Fitting a nanobody to a helix and its neighbouring loops on a Vibrio DUF6678 protein

This site on a DUF6678 family protein from Vibrio poses a mixed chemical problem. A helix and nearby loops set greasy side chains among histidines, glutamates and lysines, so a binder has to cover the nonpolar patches without stranding polar groups away from water. Here a nanobody is changed one mutation at a time, and each variant is compared with the parent, the best design so far. Every structure and binding effect described is computed rather than measured.

Target sequence: MLSVMNKTKWNELRLKMSELEVHSPKWRTKDIESGHISEWDGDWYYHLELGGFRCIEWVELKTKGSIHHELIRVELQKINLPGNEIKNGFRVYGYIADGQFVDYV

Starting nanobody: QVQLAESGGGLVQPGGSLRLSCSASGGTFILYLMGWYRQAPGKQRELVASITSGLSPTTNYADSVKGRFTISRDNVEKRVYLEMNNLKPEDTAVYYCNAEFRGDDYWGQGTQVTVSS

Predicted structure:
């Protein structure tokens, strides 16, 4: 697996999503070592960095409604993150497989 | 629950300008994501412009209206505006105000905008 994020980018995402307050999307992570997918969580500021960022294969963001989805897309584009759009949300990659192509949001 | 009412539509010549207004009552206005949608005959309703809540609201626009349309909000008067400049015949549609909060949508009844010679 090839790392495509760094601590600065993870913190930019964490803090920007936290700043959205009541419009902050729920998120969940996949652990790169265990493959465990977390439950949906609403706390970006404290919970996302718990245990550090090095184990995050990806984080998914859940959006609710067209304006919310567009808001999140615009904010992710400002950070310029490796990821893609999914149904009612986005996935941001911490790691990709060797030779895997990934777009930026 | 929030109730929305649009106004300011009408007939205008190409190159002209209109300002749409949306008044909101009920609910906690400052918390809502606000948007303007439009629907032309035979077409799907499309998001034209949106504006977020909070102290530093952000705006977003459909590519077809960027540079011509401006969305704004007044949290004291509980209003959302759409300033439309350099109007074109393809802007002809019914325009709808929308309030969105955590997956719930609230709509006005719409106001007609017609751009024609």
């Amino acid at each position: 697996m090839l790392s495509v994020m760094n601590k600065t980018k993870w913190n930019e995402l964490r803090l920007k999503m936290s700043e959205l307050e009541v419009h902050s999307p729920k998120w969940r992570t996949k652990d790169i070592e265990s493959g465990h997918i977390s439950e949906w969580d609403g706390d970006w500021y404290y919970h996302l960095e718990l245990g550090g960022f090095r184990c995050i294969e990806w984080v998914e963001l859940k959006t609710k409604g067209s304006i919310h989805h567009e808001l999140i897309r615009v904010e992710l584009q400002k950070i310029n993150l490796p990821g893609n759009e999914i149904k009612n949300g986005f996935r941001v990659y911490g790691y990709i497989a060797d030779g895997q192509f990934v777009d930026y949001v | 629950q929030v109730q929305l009412a649009e106004s300011g539509g009408g007939l205008v010549q190409p190159g002209g300008s209109l300002r749409l207004s949306c008044s909101a009552s009920g609910g906690t206005f400052i918390l809502y994501l606000m948007g303007w949608y439009r629907q032309a005959p035979g077409k799907q309703r499309e998001l034209v412009a949106s504006i977020t809540s909070g102290l530093s609201p952000t705006t977003n626009y459909a590519d077809s209206v960027k540079g011509r349309f401006t969305i704004s909000r007044d949290n004291v008067e509980k209003r959302v505006y759409l300033e439309m400049n350099n109007l074109k015949p393809e802007d002809t549609a019914v325009y709808y105000c929308n309030a969105e909060f955590r997956g719930d949508d609230y709509w006005g009844q719409g106001t007609q905008v017609t751009v024609s010679s």

Numbering runs sequentially along each chain and follows no antibody scheme. Mutations are always in the nanobody, whose binding loops are CDR1, CDR2 and CDR3.

1. Problem: What does S50V do in CDR2? Solution: It is predicted to destabilize the complex strongly. The parent's S50 rests against I67 on the target helix, while the variant finds no reliable binding pose. Valine might seem a natural partner for isoleucine, but its branched side chain may need more room than there is.

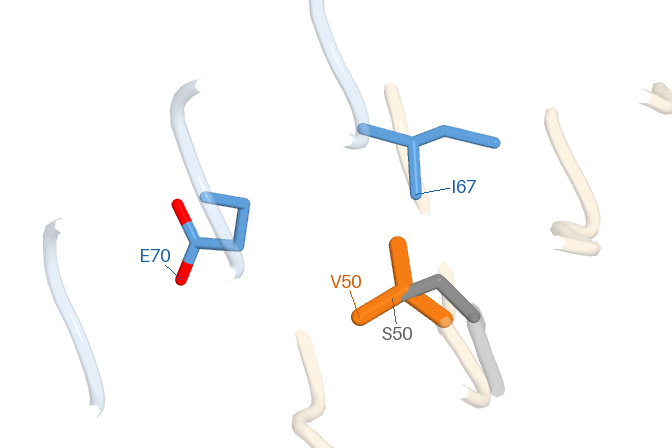
S50V near target I67 and E70, with the old side chain gray, the new one orange and the target's residues blue. Throughout, dashed lines are the polar contacts of just the one model drawn; the text counts only contacts that most of the models share.

2. Problem: How does F101L fare in CDR3? Solution: Predicted stability stays about the same, so the parent is kept. F101 lies against target V22 and H23, which leucine only grazes. New packing, of binder L33 on target L71 and binder R102 on target V22, may make up the difference.

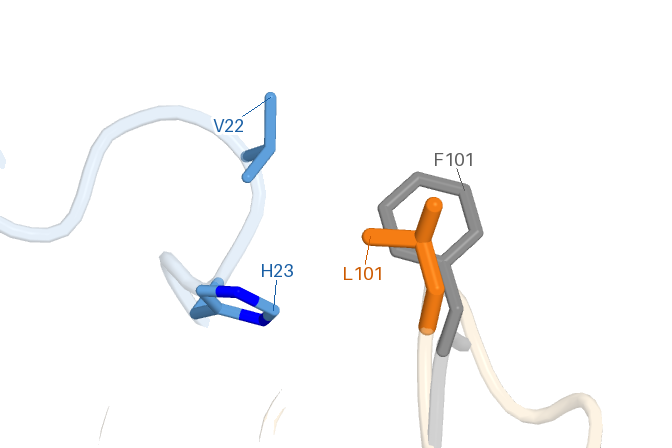
F101L with target V22 and H23.

3. Problem: Does R102K, next along CDR3, matter? Solution: It is predicted to make little difference. Arginine and lysine are both long and positive, and each merely brushes target V22 and K64.

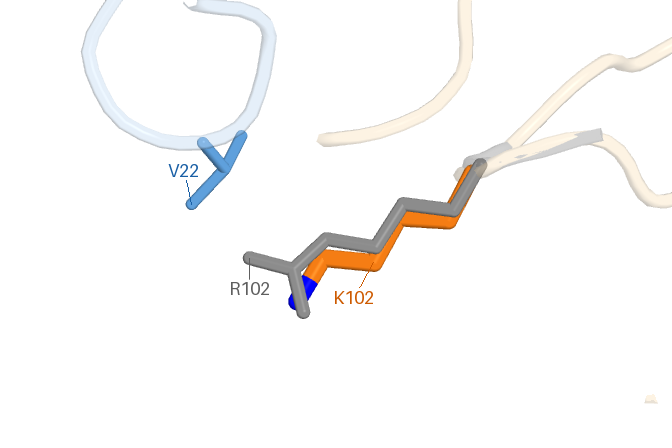
R102K with target V22.

4. Problem: What follows from the CDR3 charge reversal E100R? Solution: The complex is predicted to be greatly destabilized. E100 packs against target G65 and I67 and hydrogen-bonds to the backbone of S66, I67 and H68, where the helix begins. A helix's first turn exposes NH groups and a partial positive charge, which suit a carboxylate. Arginine cannot accept such bonds, a likely reason that no convincing pose emerges.

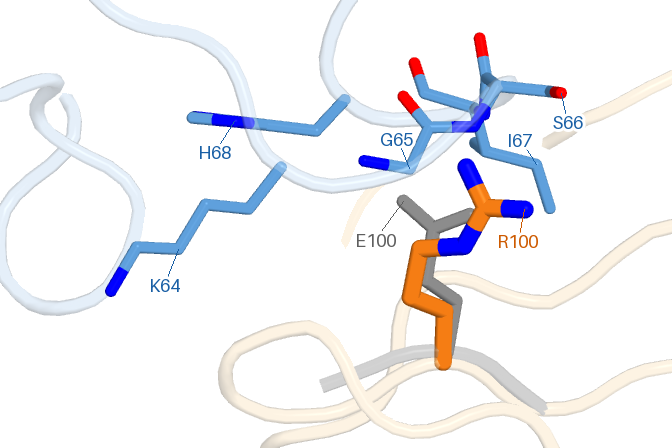
E100R laid onto the parent's pose, with target K64 through H68.

5. Problem: What is the effect of L31K in CDR1? Solution: It is predicted to stabilize the complex, and this variant becomes the parent. Leucine and lysine make the same backbone hydrogen bond to target H23. Elsewhere, binder G103 gains a backbone-to-backbone bond with target K64. The benefit may therefore be indirect, since the lysine side chain adds no contact of its own.

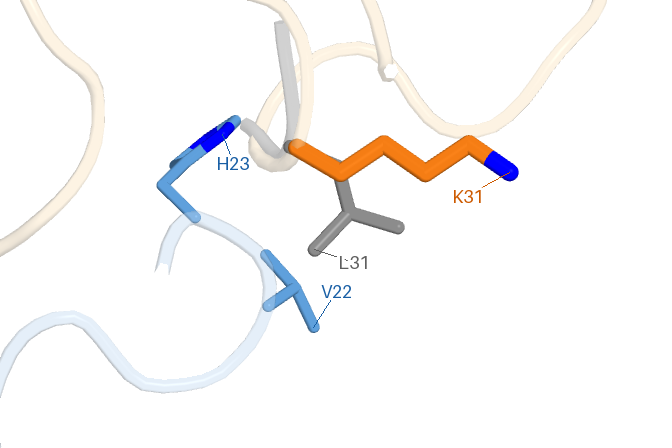
L31K with target V22 and H23.

6. Problem: What happens when T52S removes a methyl group from CDR2? Solution: A large stabilization is predicted, and the new parent carries L31K+T52S. Serine packs on target L71 just as threonine does, but binder T58 now packs on target L71 and V74 and hydrogen-bonds to E75. The smaller residue plausibly lets CDR2 settle along the helix.

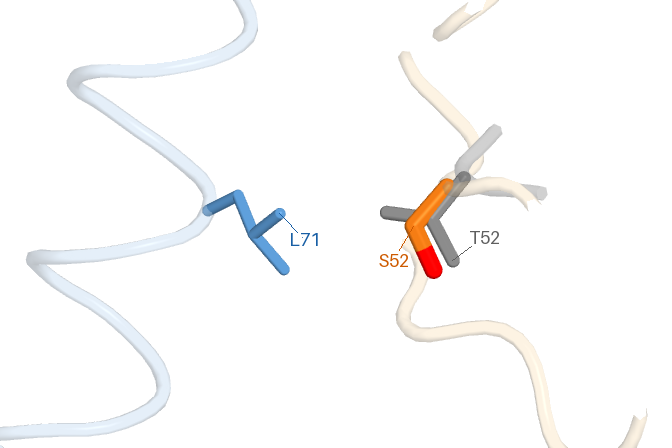
T52S with target L71.

7. Problem: How does the shorter acid of E100D compare? Solution: It is predicted to destabilize the complex severely, and the parent stands. Aspartate keeps the charge, yet the variant has no dependable pose. Being one methylene shorter, it probably cannot reach the target backbone at S66 to H68 as glutamate does.

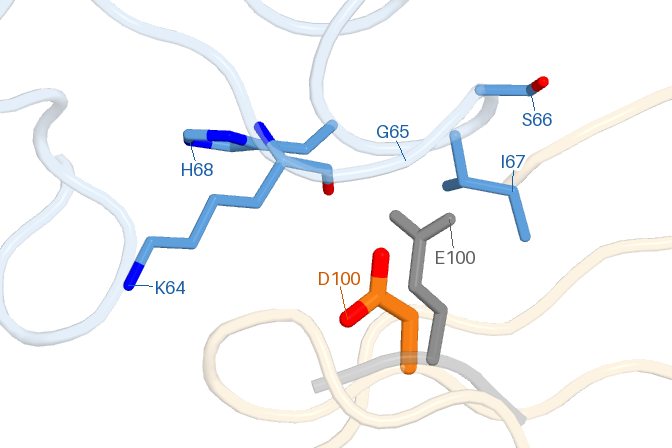
E100D with target K64 through H68.

8. Problem: What does N98Y do at the base of CDR3? Solution: The prediction is a much less stable complex. N98 makes only glancing contact with target I67, and with tyrosine no pose can be trusted. Light contact need not mean spare room, and the ring may crowd the helix or the nanobody itself.

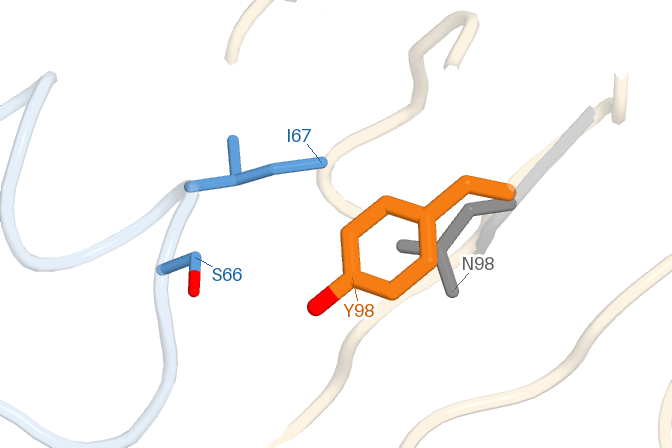
N98Y laid onto the parent's pose, with target S66 and I67.

9. Problem: How does CDR1 respond to L33P? Solution: This mutation is predicted to destabilize the complex sharply. The parent's L33 nestles against target H23, I67, H68 and L71, spanning loop and helix. Proline has less reach and constrains the backbone, and either could explain why the variant lacks a credible pose.

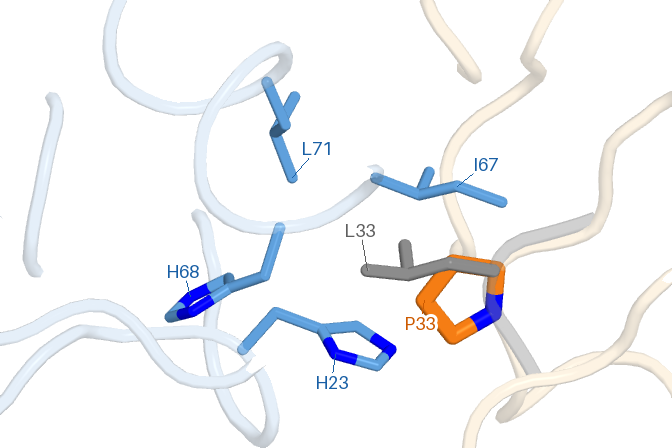
L33P laid onto the parent's pose, with target H23, I67, H68 and L71.

10. Problem: What about N98D, which adds a negative charge? Solution: Predicted stability is essentially unchanged, and N98 stays. Aspartate skims target I67 just as the similarly shaped asparagine does. Set beside N98Y, this suggests that size matters more than charge here.

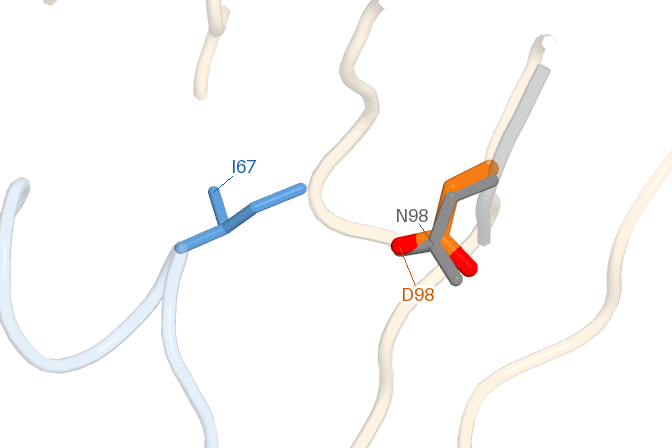
N98D with target I67.

11. Problem: Where does F101R leave the complex? Solution: It is predicted to be heavily destabilized. The ring's packing on target V22 and H23 disappears, and arginine makes no lasting contact in its place. Since leucine is tolerated, the position seems to need nonpolar character more than aromaticity.

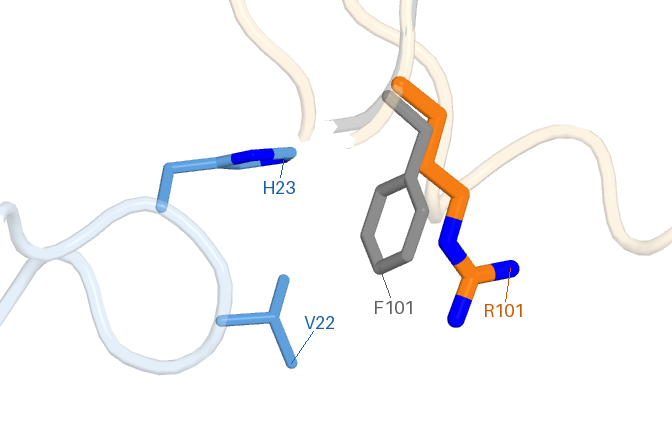
F101R with target V22 and H23.

12. Problem: What comes of S53G in CDR2? Solution: It is predicted to destabilize the complex. S53 hydrogen-bonds to target H23, whereas glycine holds no consistent contact. The missing bond is the simplest explanation, though extra loop flexibility may contribute.

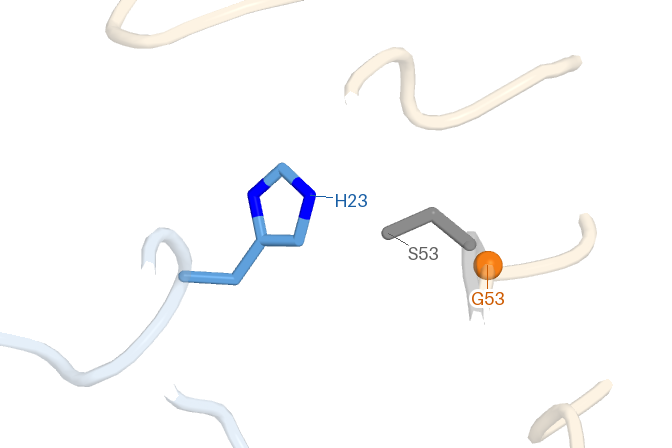
S53G with target H23.

13. Problem: What does reversing the charge with R102E do? Solution: The predicted effect is about neutral, so R102 is retained. Arginine hardly meets target V22 and K64, while glutamate forms a salt bridge with K64. An ion pair at the edge of an interface often gains little over contact with water, which may be the case here.

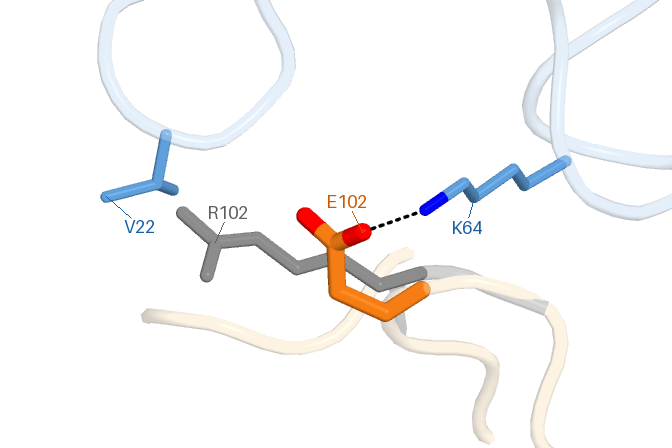
R102E with target V22 and K64.

14. Problem: How does G35Y play out at the end of CDR1? Solution: Strong destabilization is predicted. G35 just brushes target I67, and the tyrosine variant yields no well-defined pose. Glycine's lack of a side chain probably leaves space for the helix that a ring would fill.

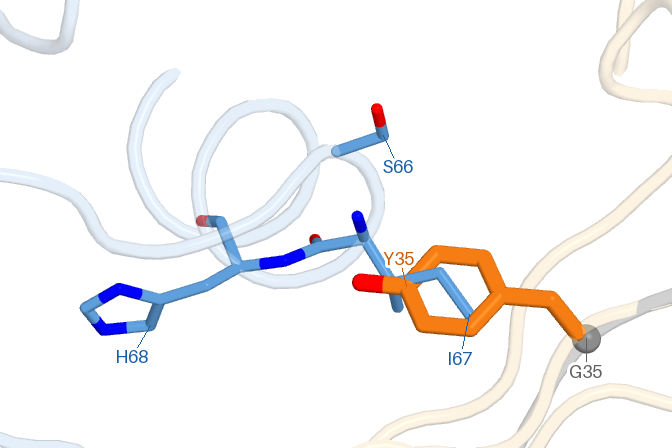
G35Y laid onto the parent's pose, with target S66, I67 and H68.

15. Problem: What is the result of T58H in CDR2? Solution: The complex is predicted to lose stability. Histidine still packs on target L71 but gives up threonine's contact with V74 and hydrogen bond to E75. Binder N60 also loses its packing on target V74. A new hydrogen bond from binder R102 to the backbone of target V22 apparently does not compensate.

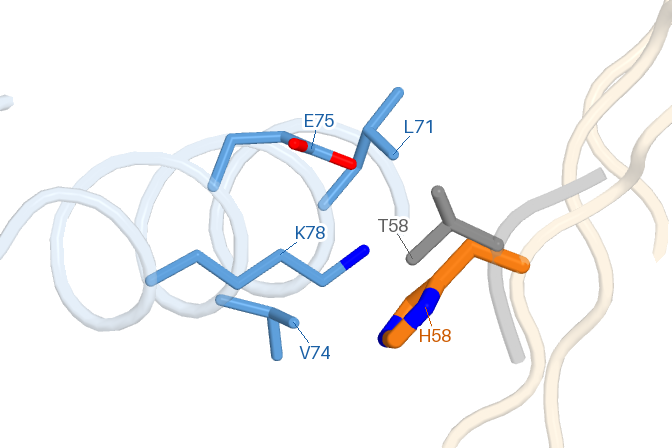
T58H with target L71, V74, E75 and K78.

16. Problem: What happens with the neutral amide of E100Q? Solution: It is predicted to destabilize the complex greatly. Glutamine matches glutamate's length, but no reliable pose replaces the parent's hold on the target backbone at S66 to H68. Together with E100R and E100D, this implies that both negative charge and reach are needed.

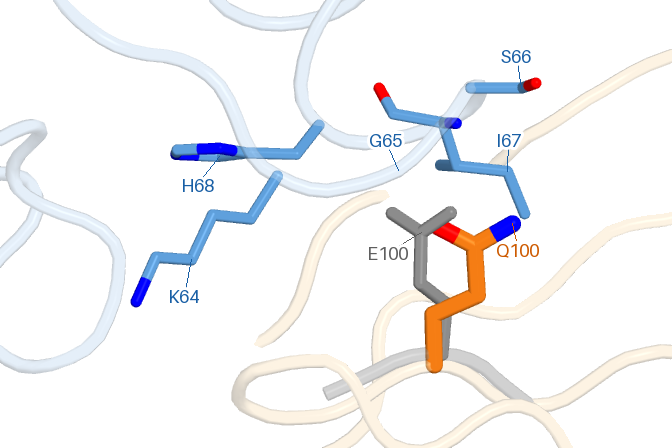
E100Q laid onto the parent's pose, with target K64 through H68.

17. Problem: How does L33D fare in CDR1? Solution: A steep drop in stability is predicted, with no trustworthy pose. Aspartate would give up leucine's packing on target H23, I67, H68 and L71, and would probably bury a charge beside the nonpolar I67 and L71.

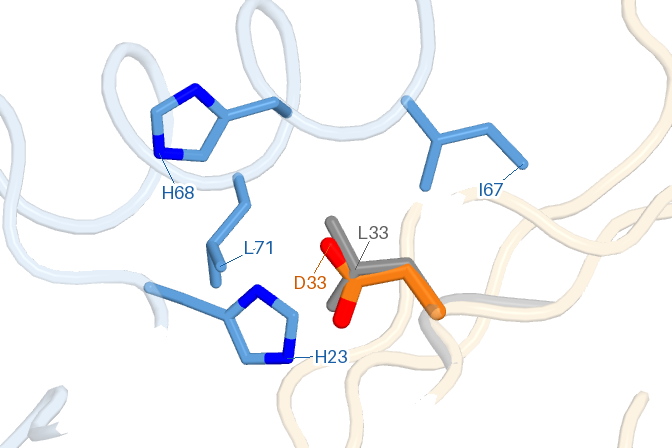
L33D laid onto the parent's pose, with target H23, I67, H68 and L71.

18. Problem: What does an acid do in T58D? Solution: It is predicted to destabilize the complex strongly. Aspartate forms a salt bridge with target K78, but it loses the packing on L71 and V74 and sets a negative charge beside E75, threonine's hydrogen-bond partner. Repulsion and lost packing seem to outweigh the ion pair.

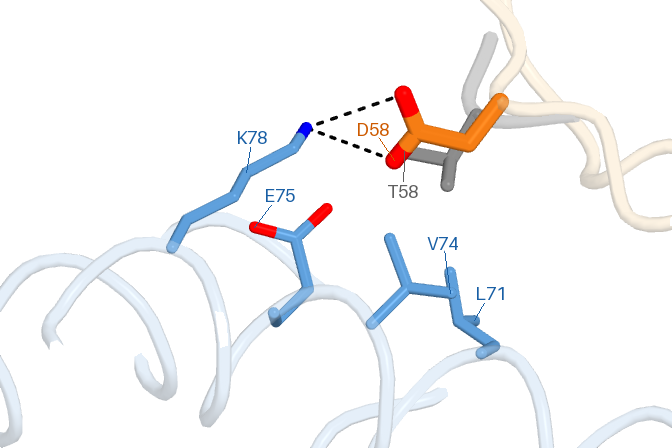
T58D with target L71, V74, E75 and K78.

19. Problem: What does the small, neutral side chain of L33S bring? Solution: The complex is predicted to be far less stable, and no convincing pose is found. Serine presumably cannot fill leucine's place among target H23, I67, H68 and L71. With proline and aspartate faring similarly, lost hydrophobic bulk is the likely common cause.

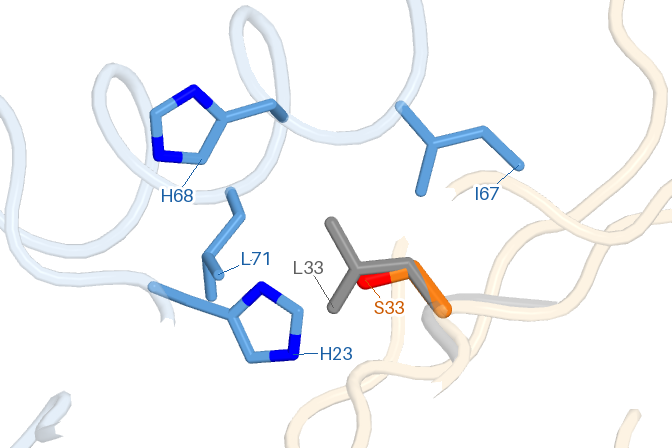
L33S laid onto the parent's pose, with target H23, I67, H68 and L71.

The best design overall is L31K+T52S. It is predicted to form a far more stable complex than the starting nanobody, and its interface is modelled with confidence.

Final nanobody: QVQLAESGGGLVQPGGSLRLSCSASGGTFIKYLMGWYRQAPGKQRELVASISSGLSPTTNYADSVKGRFTISRDNVEKRVYLEMNNLKPEDTAVYYCNAEFRGDDYWGQGTQVTVSS

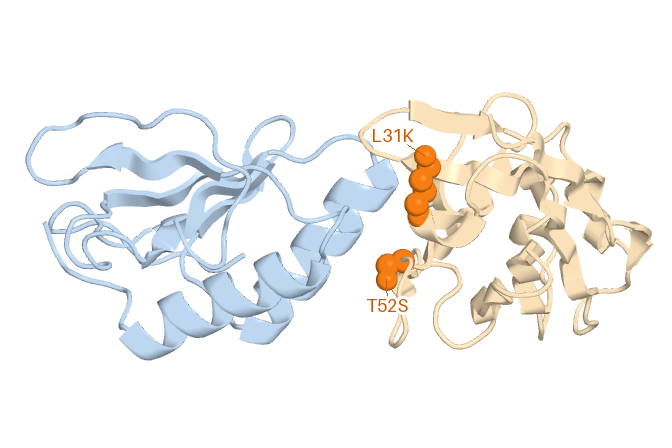
The whole final complex, with the target pale blue, the nanobody pale orange and the side chains of L31K+T52S as orange spheres.

So what does this target want? The predictions favor a glutamate at binder position 100 to cap the start of the target helix, and a leucine at 33 to pack between that helix and H23. They favor a nonpolar side chain at 101 against target V22 and H23, and a serine at 53 to hydrogen-bond with H23. Along the helix, they prefer the small S52 together with T58, whose methyl and hydroxyl groups suit target L71, V74 and E75. Lysine is preferred to leucine at 31, perhaps indirectly, while position 102 accepts either charge.

The predictions argue against added bulk at binder positions 35, 50 and 98, all near target I67, which framework residue L47 also packs against. They likewise disfavor shortening or neutralizing E100, shrinking L33, putting arginine at 101, and placing histidine or an acid at 58. Neither of the salt bridges introduced here improves predicted binding, so close fit and well-placed hydrogen bonds look like the better guide.